# Mutating a nanobody against an Anaerococcus protein

The target was the large polyvalent protein associated domain-containing protein from Anaerococcus.

Target sequence: MTTLTTNYPYNNIVGKNYDKNLTTKEISKEVKKQAKKLYPEIKISARSEYNAIWINIKVKEENEETKEIRNNIQKLLNSYNYDKGDAMTDYFDSNFYGFVKLELI

Starting nanobody, numbered sequentially along the chain: QVQLQESGGGLVQAGGSLRLSCAASGRIFRILLMGWYRQAPGKERELVATIIINGYIEYADSVRGRFTIARDNAKNTVYLQMNSLNPEDTAVYYCNAYAKTGRGLFPDDYWGQGTQVTVSS

Computed backbone of the complex, before any changes:
């Protein structure tokens, strides 16, 4: 099957919870709140500074379960973001840089 | 998929300096953040310094003014200049990167094997 498609030089990914009026501080607080609702026993911290959000999850070990938790919280964080890029110039434009990290204790 | 290789650690007298380097290699689409963490015996691993791809830098309070982080995006390399070292800086220093290995992929966390820094009094 041959399909003629119009390829744009830009790919726009907009998260379902994106809101241009939300600050990184508001987003970090909301993601932490939702993450605790999803994982009530989670040891989690969230902070924002400049255009970045850091979410740290304290775990006793890195395994399939804790990695899945990190990935789900990363997806939640990404749902407040967008990623617009120009594939021809390697230019990338996003609302913030979001980092979800497991922290071994 | 992404390998981090630290170098530059070693033994140094108090008041001295060391420069750590960390090169990232492998399947790299974009490195969003690079940084240094350290872990002393019996302590939790702690942040030392990070640098985001846009140039924003953060330091732990304990190293501010003595340590300088820099990155060379063309070489996918991060450096940590450590000045005015004291025995409390003794630790294994780990390189960290948050990187995407493909355009549509989530970033993931990558760690080096660590390099020992020992500061003698």
């Amino acid at each position: 099957m041959t399909t003629l498609t119009t390829n744009y030089p830009y790919n726009n990914i907009v998260g379902k919870n994106y809101d241009k009026n939300l600050t990184t501080k508001e987003i970090s607080k909301e993601v932490k709140k939702q993450a605790k609702k999803l994982y009530p026993e989670i040891k989690i911290s969230a902070r924002s500074e400049y255009n970045a959000i850091w979410i740290n999850i304290k775990v006793k070990e890195e395994n399939e379960e804790t990695k899945e938790i990190r990935n789900n919280i990363q997806k939640l964080l990404n749902s407040y973001n967008y990623d617009k890029g120009d594939a021809m110039t390697d230019y990338f434009d996003s609302n913030f840089y979001g980092f979800v990290k497991l922290e071994l204790i | 998929q992404v390998q981090l290789q630290e170098s530059g650690g070693g033994l140094v007298q108090a008041g001295g300096s060391l420069r750590l380097s960390c090169a990232a290699s492998g399947r790299i689409f974009r490195i969003l953040l690079m940084g240094w963490y350290r872990q002393a015996p019996g302590k939790e691993r702690e942040l030392v310094a990070t640098i985001i791809i846009n140039g924003y830098i953060e330091y732990a309070d304990s190293v501010r003014g003595r340590f300088t982080i820099a990155r060379d995006n063309a070489k996918n390399t991060v450096y940590l200049q450590m000045n005015s070292l004291n025995p409390e800086d003794t630790a294994v220093y780990y390189c960290n990167a948050y990187a995407k290995t493909g355009r549509g992929l989530f970033p993931d966390d990558y760690w080096g094997q660590g390099t020992q820094v020992t500061v003698s009094s």

All structures and binding outcomes here were predicted rather than measured.

## I53Y and F106E

The nanobody's Ile53, in CDR2, rested on target Tyr97, while Phe106, in CDR3, lay against target Gln74 and Lys75. The double mutant was a better predicted binder and became the reference, the design on which further mutations were made. Tyr53 reached target Phe92 as well as Tyr97, and Glu106 kept its neighbors while adding a hydrogen bond to target Asn78. Either addition could have helped.

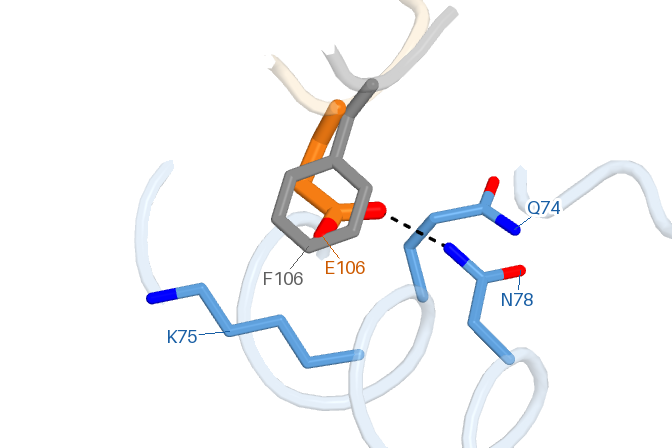
F106E beside target Gln74, Lys75 and Asn78, with the old side chain gray, the new one orange and target residues blue. Each close-up shows one of several predicted models, with close polar atoms joined by dashes; the text follows the consensus of the predictions, so the two can differ.

## D109Y

Asp109, in CDR3, formed a salt bridge with target Lys101. With tyrosine there, predicted binding was weaker. The nanobody could not be placed reliably, but the lost charge pair may have gone uncompensated.

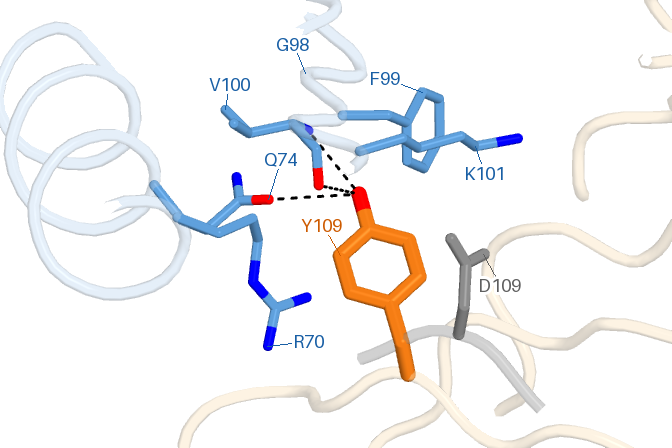
D109Y near target Arg70, Val100 and Lys101.

## R30Y, Y53V and D109Y

Arg30, in CDR1, paired with target Asp83 and touched Phe92; Tyr53 met target Phe92 and Tyr97; Asp109 paired with target Lys101. Replacing all three was predicted to be severely damaging. No dependable structure emerged, though removing salt bridges from separate loops was a plausible cause.

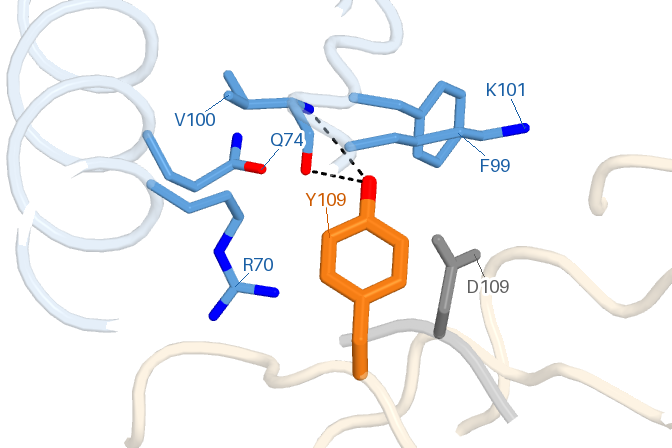
D109Y with target Arg70, Phe99 and Lys101.

## Y53G, Y56I and D109E

In CDR2, Tyr53 lay on target Phe92 and Tyr97, and Tyr56 on target Glu49 and Tyr50; Asp109 bridged to target Lys101. The mutant underperformed in silico, and its placement was uncertain. Glutamate preserved the charge, so the lost aromatic rings may have mattered more.

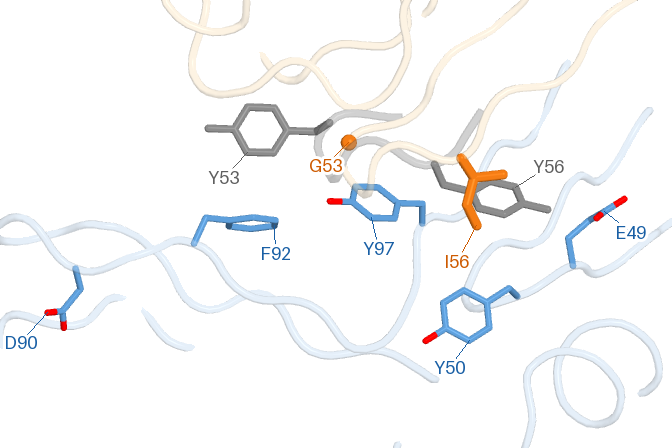
Y56I and Y53G near target Glu49, Tyr50, Phe92 and Tyr97.

## L33Y and E106S

Leu33, in CDR1, sat against target Trp54 and Phe99, while Glu106 contacted target Gln74, Lys75 and Asn78. This pair was computed to be highly unfavorable and gave no trustworthy complex. Tyrosine may have crowded the target's rings, or serine fallen short of glutamate's partners.

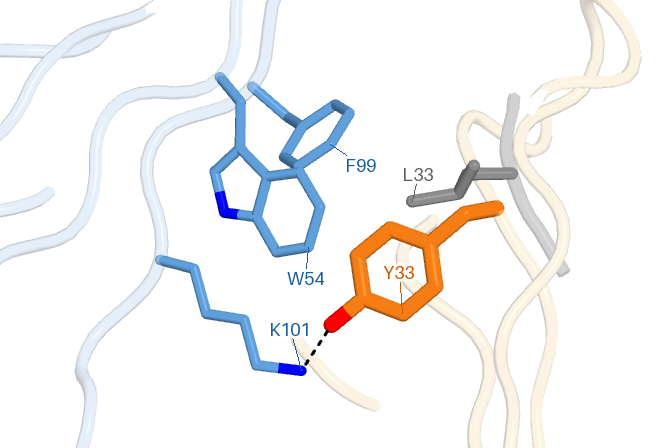
L33Y beside target Trp54, Phe99 and Lys101.

## Y53I

Tyr53, which touched target Phe92 and Tyr97, reverted to isoleucine. The mutation was predicted to be tolerated, with no clear change, and was not retained. Isoleucine reached both rings too, suggesting that the earlier gain owed more to F106E.

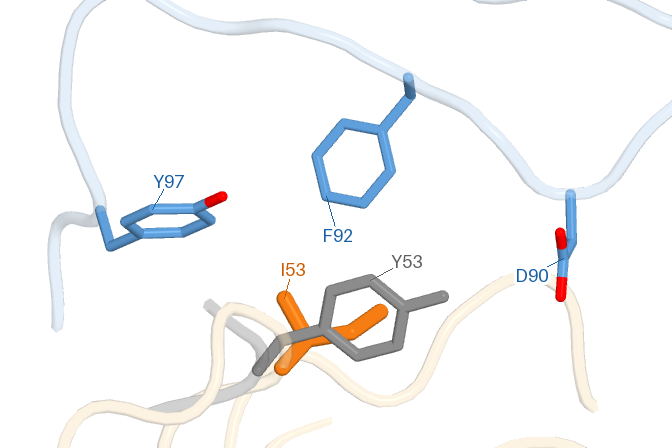
Y53I near target Asp90, Phe92 and Tyr97.

## Y53K, N54H and Y98L

Tyr53 and its CDR2 neighbor Asn54 leaned on target Tyr97, with Asn54 also hydrogen-bonding to target Asn51. Tyr98, in CDR3, lay along the target's Phe99–Lys101 strand and bonded to its Arg70, Gln74 and Val100 backbone. Predicted binding was far weaker, and the geometry unresolved. Leucine's inability to make side-chain hydrogen bonds was one possible cause.

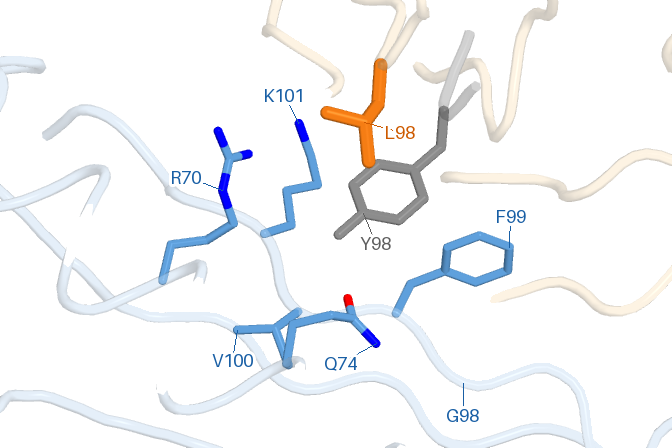
Y98L with target Arg70, Gln74, Phe99 and Val100.

## P107N

Pro107, in CDR3, touched target Gln74 and bonded through its backbone to target Arg70. The mutant outperformed the reference in silico and replaced it. Asn107 hydrogen-bonded to target Gln74, Asn78 and the Gly98 backbone. Its amide, linking a target helix and strand as proline could not, probably outweighed bonds lost by the nanobody's Asn54 and Tyr98.

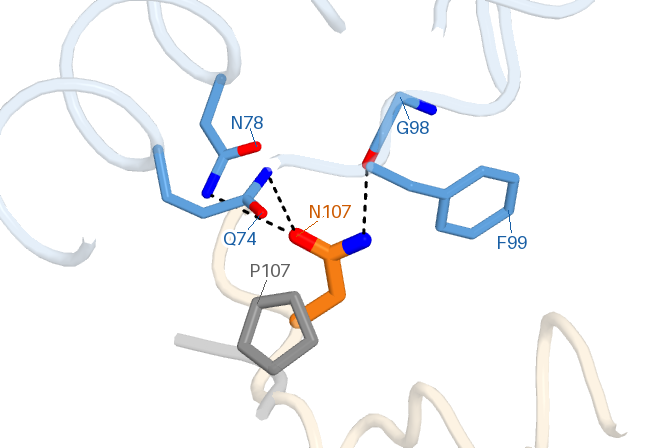
P107N among target Gln74, Asn78 and Gly98.

## L33I and Y53L

Leu33 now rested on target Phe99, and Tyr53 on target Tyr97. The mutant was a much poorer predicted binder, with no reliable arrangement. Since position 53 had accepted isoleucine, suspicion fell on the altered branching at 33, although neither mutation was tested alone.

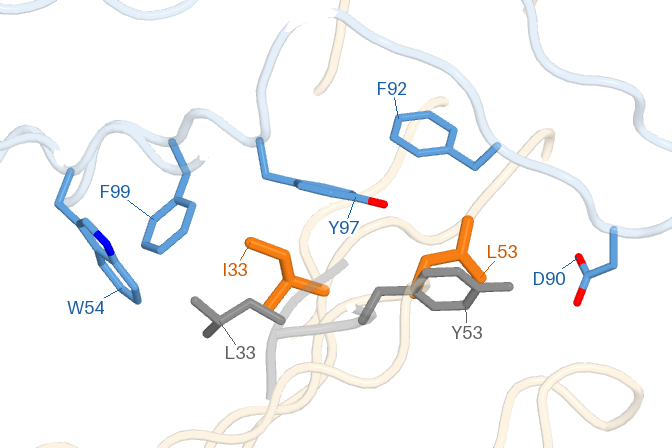
L33I and Y53L near target Trp54, Tyr97 and Phe99.

## Y98H, E106F and D109Y

Within CDR3, Tyr98 contacted target Phe99 and the Val100 backbone, Glu106 only grazed target Asn78, and Asp109 now paired with target Arg70. The combination was predicted to be advantageous and became the reference.

His98 stayed on target Phe99, and Phe106 covered target Asn71, Gln74 and Lys75. Tyr109 lay against target Arg70, Val100 and Lys101 and hydrogen-bonded to the Leu102 backbone. D109Y alone had been unfavorable, so context apparently mattered: perhaps the smaller His98 made room, or Asn107 had repositioned the loop.

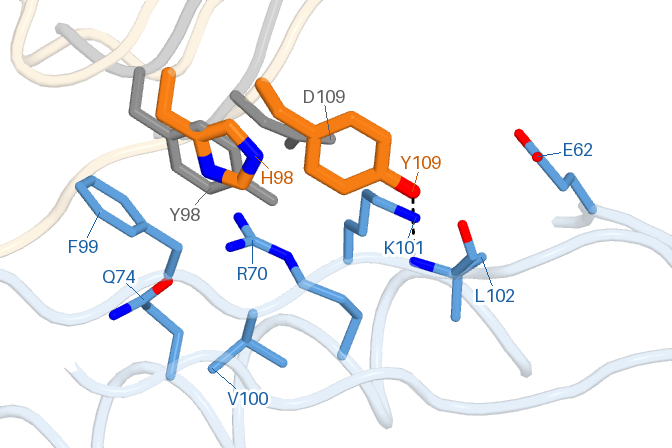
Y98H and D109Y with target Arg70, Phe99, Lys101 and Leu102.

## L33N and N107Q

Leu33 touched target Phe99, while Asn107 bonded to target Arg70 and Gly98. These mutations were computed to be strongly unfavorable. Yet Gln107 kept those bonds and Asn33 met target Trp54 and Phe99, so their contacts explained little. Burying a polar amide against aromatic rings may have been costly, as may the loss of some CDR2 contacts.

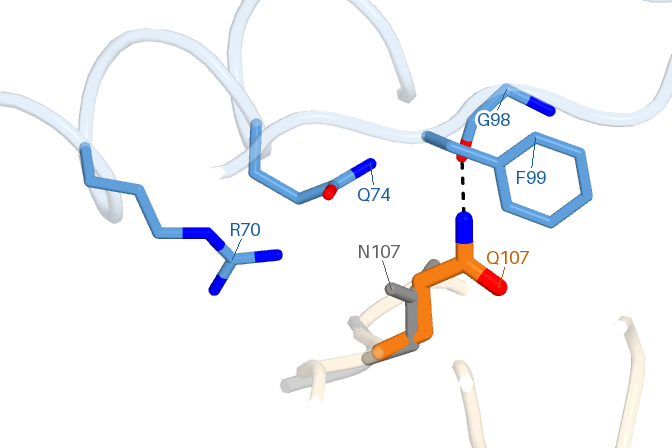
N107Q beside target Arg70, Gln74 and Gly98.

## E58Y, K100N and D108Y

Glu58 in CDR2 and Lys100 and Asp108 in CDR3 formed salt bridges with target Arg47, Asp83 and Arg70, respectively. The mutant badly underperformed in silico and could not be positioned with confidence. Removing so much complementary charge was the likely reason.

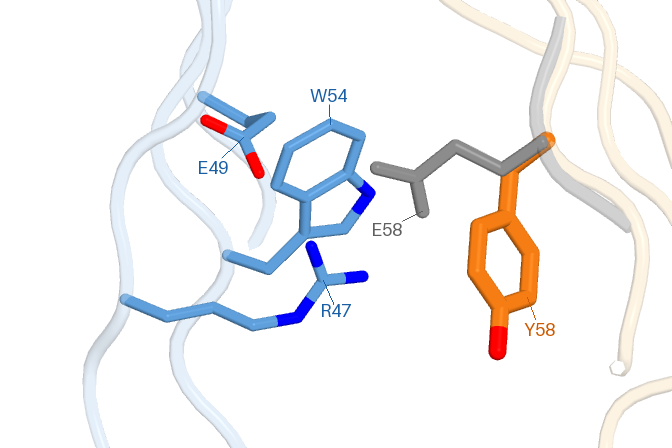
E58Y, laid onto the earlier design's pose, near target Arg47, Glu49 and Trp54.

## I52Y, L105F and F106H

Ile52, in CDR2, nestled among target Trp54, Tyr97 and Phe99. In CDR3, Leu105 met target Ile13, Asn78, Tyr82 and Asp83, and Phe106 covered the target helix around Gln74. Predicted binding was much weaker, and the new contacts were uncertain. The larger rings at 52 and 105 may have overfilled sites suited to aliphatic side chains.

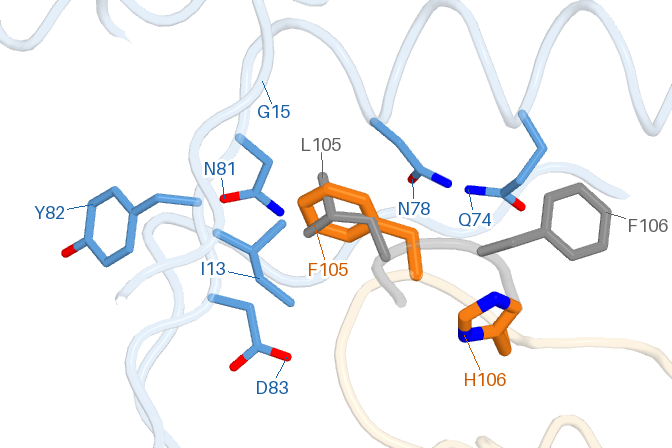
L105F and F106H near target Ile13, Gln74, Asn78 and Tyr82.

## R30V and N54F

Arg30 engaged target Asp90, Phe92 and the Tyr91 backbone, while Asn54 bonded to target Asn51 and touched Tyr97. The pair was predicted to be very damaging. Val30 met target Ala87 and Phe92, and Phe54 met target Phe92 and Tyr97, but nonpolar contact apparently could not repay the lost salt bridge and hydrogen bonds.

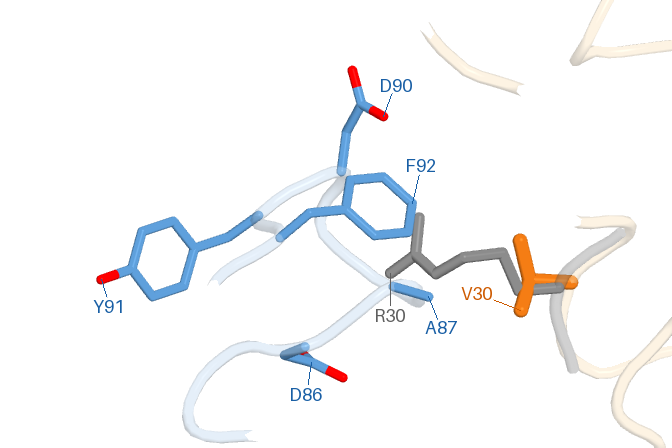
R30V beside target Ala87, Asp90, Tyr91 and Phe92.

## I52L, Y56R and D108G

Ile52 sat among the target's aromatic rings, Tyr56 lay on target Tyr50 and Trp54, and Asp108 paired with target Arg70. A far poorer predicted binder resulted. Leu52 kept the same partners, Arg56 traded ring contacts for a salt bridge to target Glu49, and Gly108 scarcely reached Arg70. The new charge pair seemingly fell short of offsetting the losses.

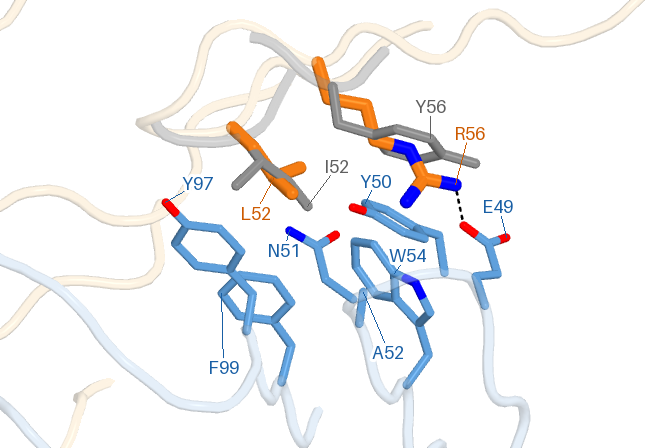
I52L and Y56R with target Glu49, Tyr50, Trp54 and Tyr97.

## N96M and G102S

Neither Asn96 nor Gly102, both in CDR3, touched the target consistently. Predicted binding was essentially unchanged, and the reference stood. The replacements made no steady contact either, which probably explained their tolerance.

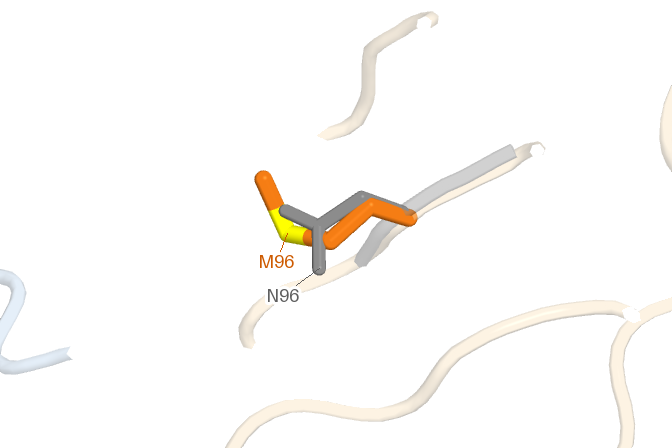
N96M, with no target residue close enough to draw.

## L32G

Leu32, in CDR1, rested against target Tyr97 and Phe99. Its mutation was computed to be unfavorable. Glycine hardly reached either ring, suggesting that leucine had supplied useful hydrophobic cover.

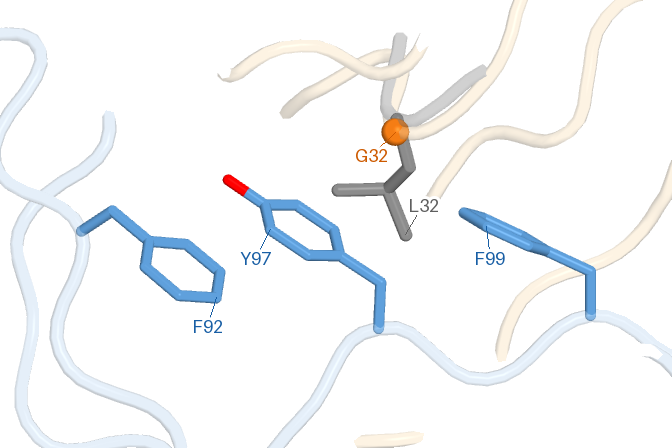
L32G near target Phe92, Tyr97 and Phe99.

## Y53I alongside the CDR3 mutations

Tyr53 now hydrogen-bonded to target Asp90 besides touching Phe92 and Tyr97. Isoleucine performed about equally in silico, and the reference was kept. Only the contact with target Tyr97 remained, implying that tyrosine's extra interactions added little.

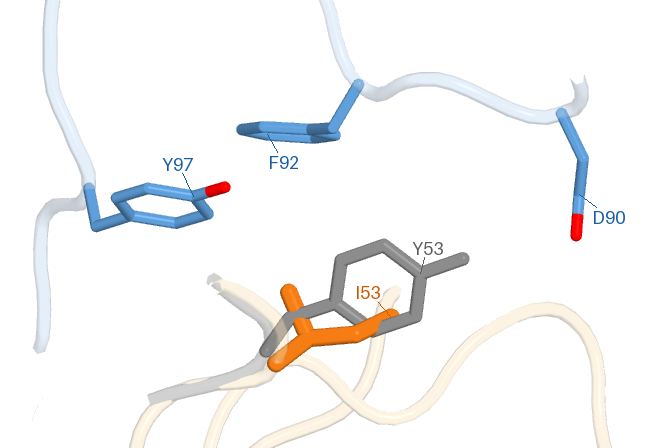
Y53I beside target Asp90, Phe92 and Tyr97.

## What the target wants from a binder

The best design carried I53Y, Y98H, P107N and D109Y, with Phe106 restored. It was a far better predicted binder than the starting nanobody, with a confidently modelled interface.

Final sequence: QVQLQESGGGLVQAGGSLRLSCAASGRIFRILLMGWYRQAPGKERELVATIIYNGYIEYADSVRGRFTIARDNAKNTVYLQMNSLNPEDTAVYYCNAHAKTGRGLFNDYYWGQGTQVTVSS

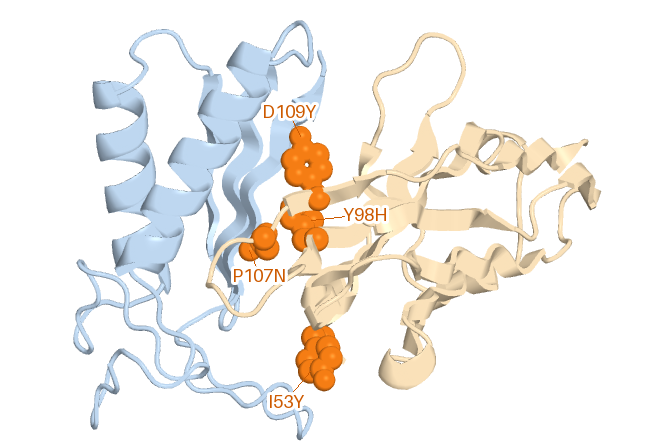
The final complex, with the target pale blue, the nanobody pale orange and side chains that differ from the start as orange spheres.

The predictions favored aliphatic side chains at nanobody positions 32, 33 and 52, covering target Trp54, Tyr97 and Phe99. In CDR3 they favored a short amide at 107, hydrophobic Leu105 and Phe106, and Tyr109 in the company of His98, Phe106 and Asn107. Around this core, nanobody Arg30, Glu58, Lys100 and Asp108 matched charges on target Asp90, Arg47, Asp83 and Arg70, while nanobody Asn54 supplied a hydrogen bond and Tyr56 an aromatic face. Position 53 accepted tyrosine or isoleucine, and 96 and 102 tolerated the mutations tried.

The predictions disfavored removing the Leu32 side chain. They also argued against replacing Leu33, enlarging residues 52 and 105, or stripping away the surrounding charges, although those warnings rested on combined mutations whose individual costs remained unknown.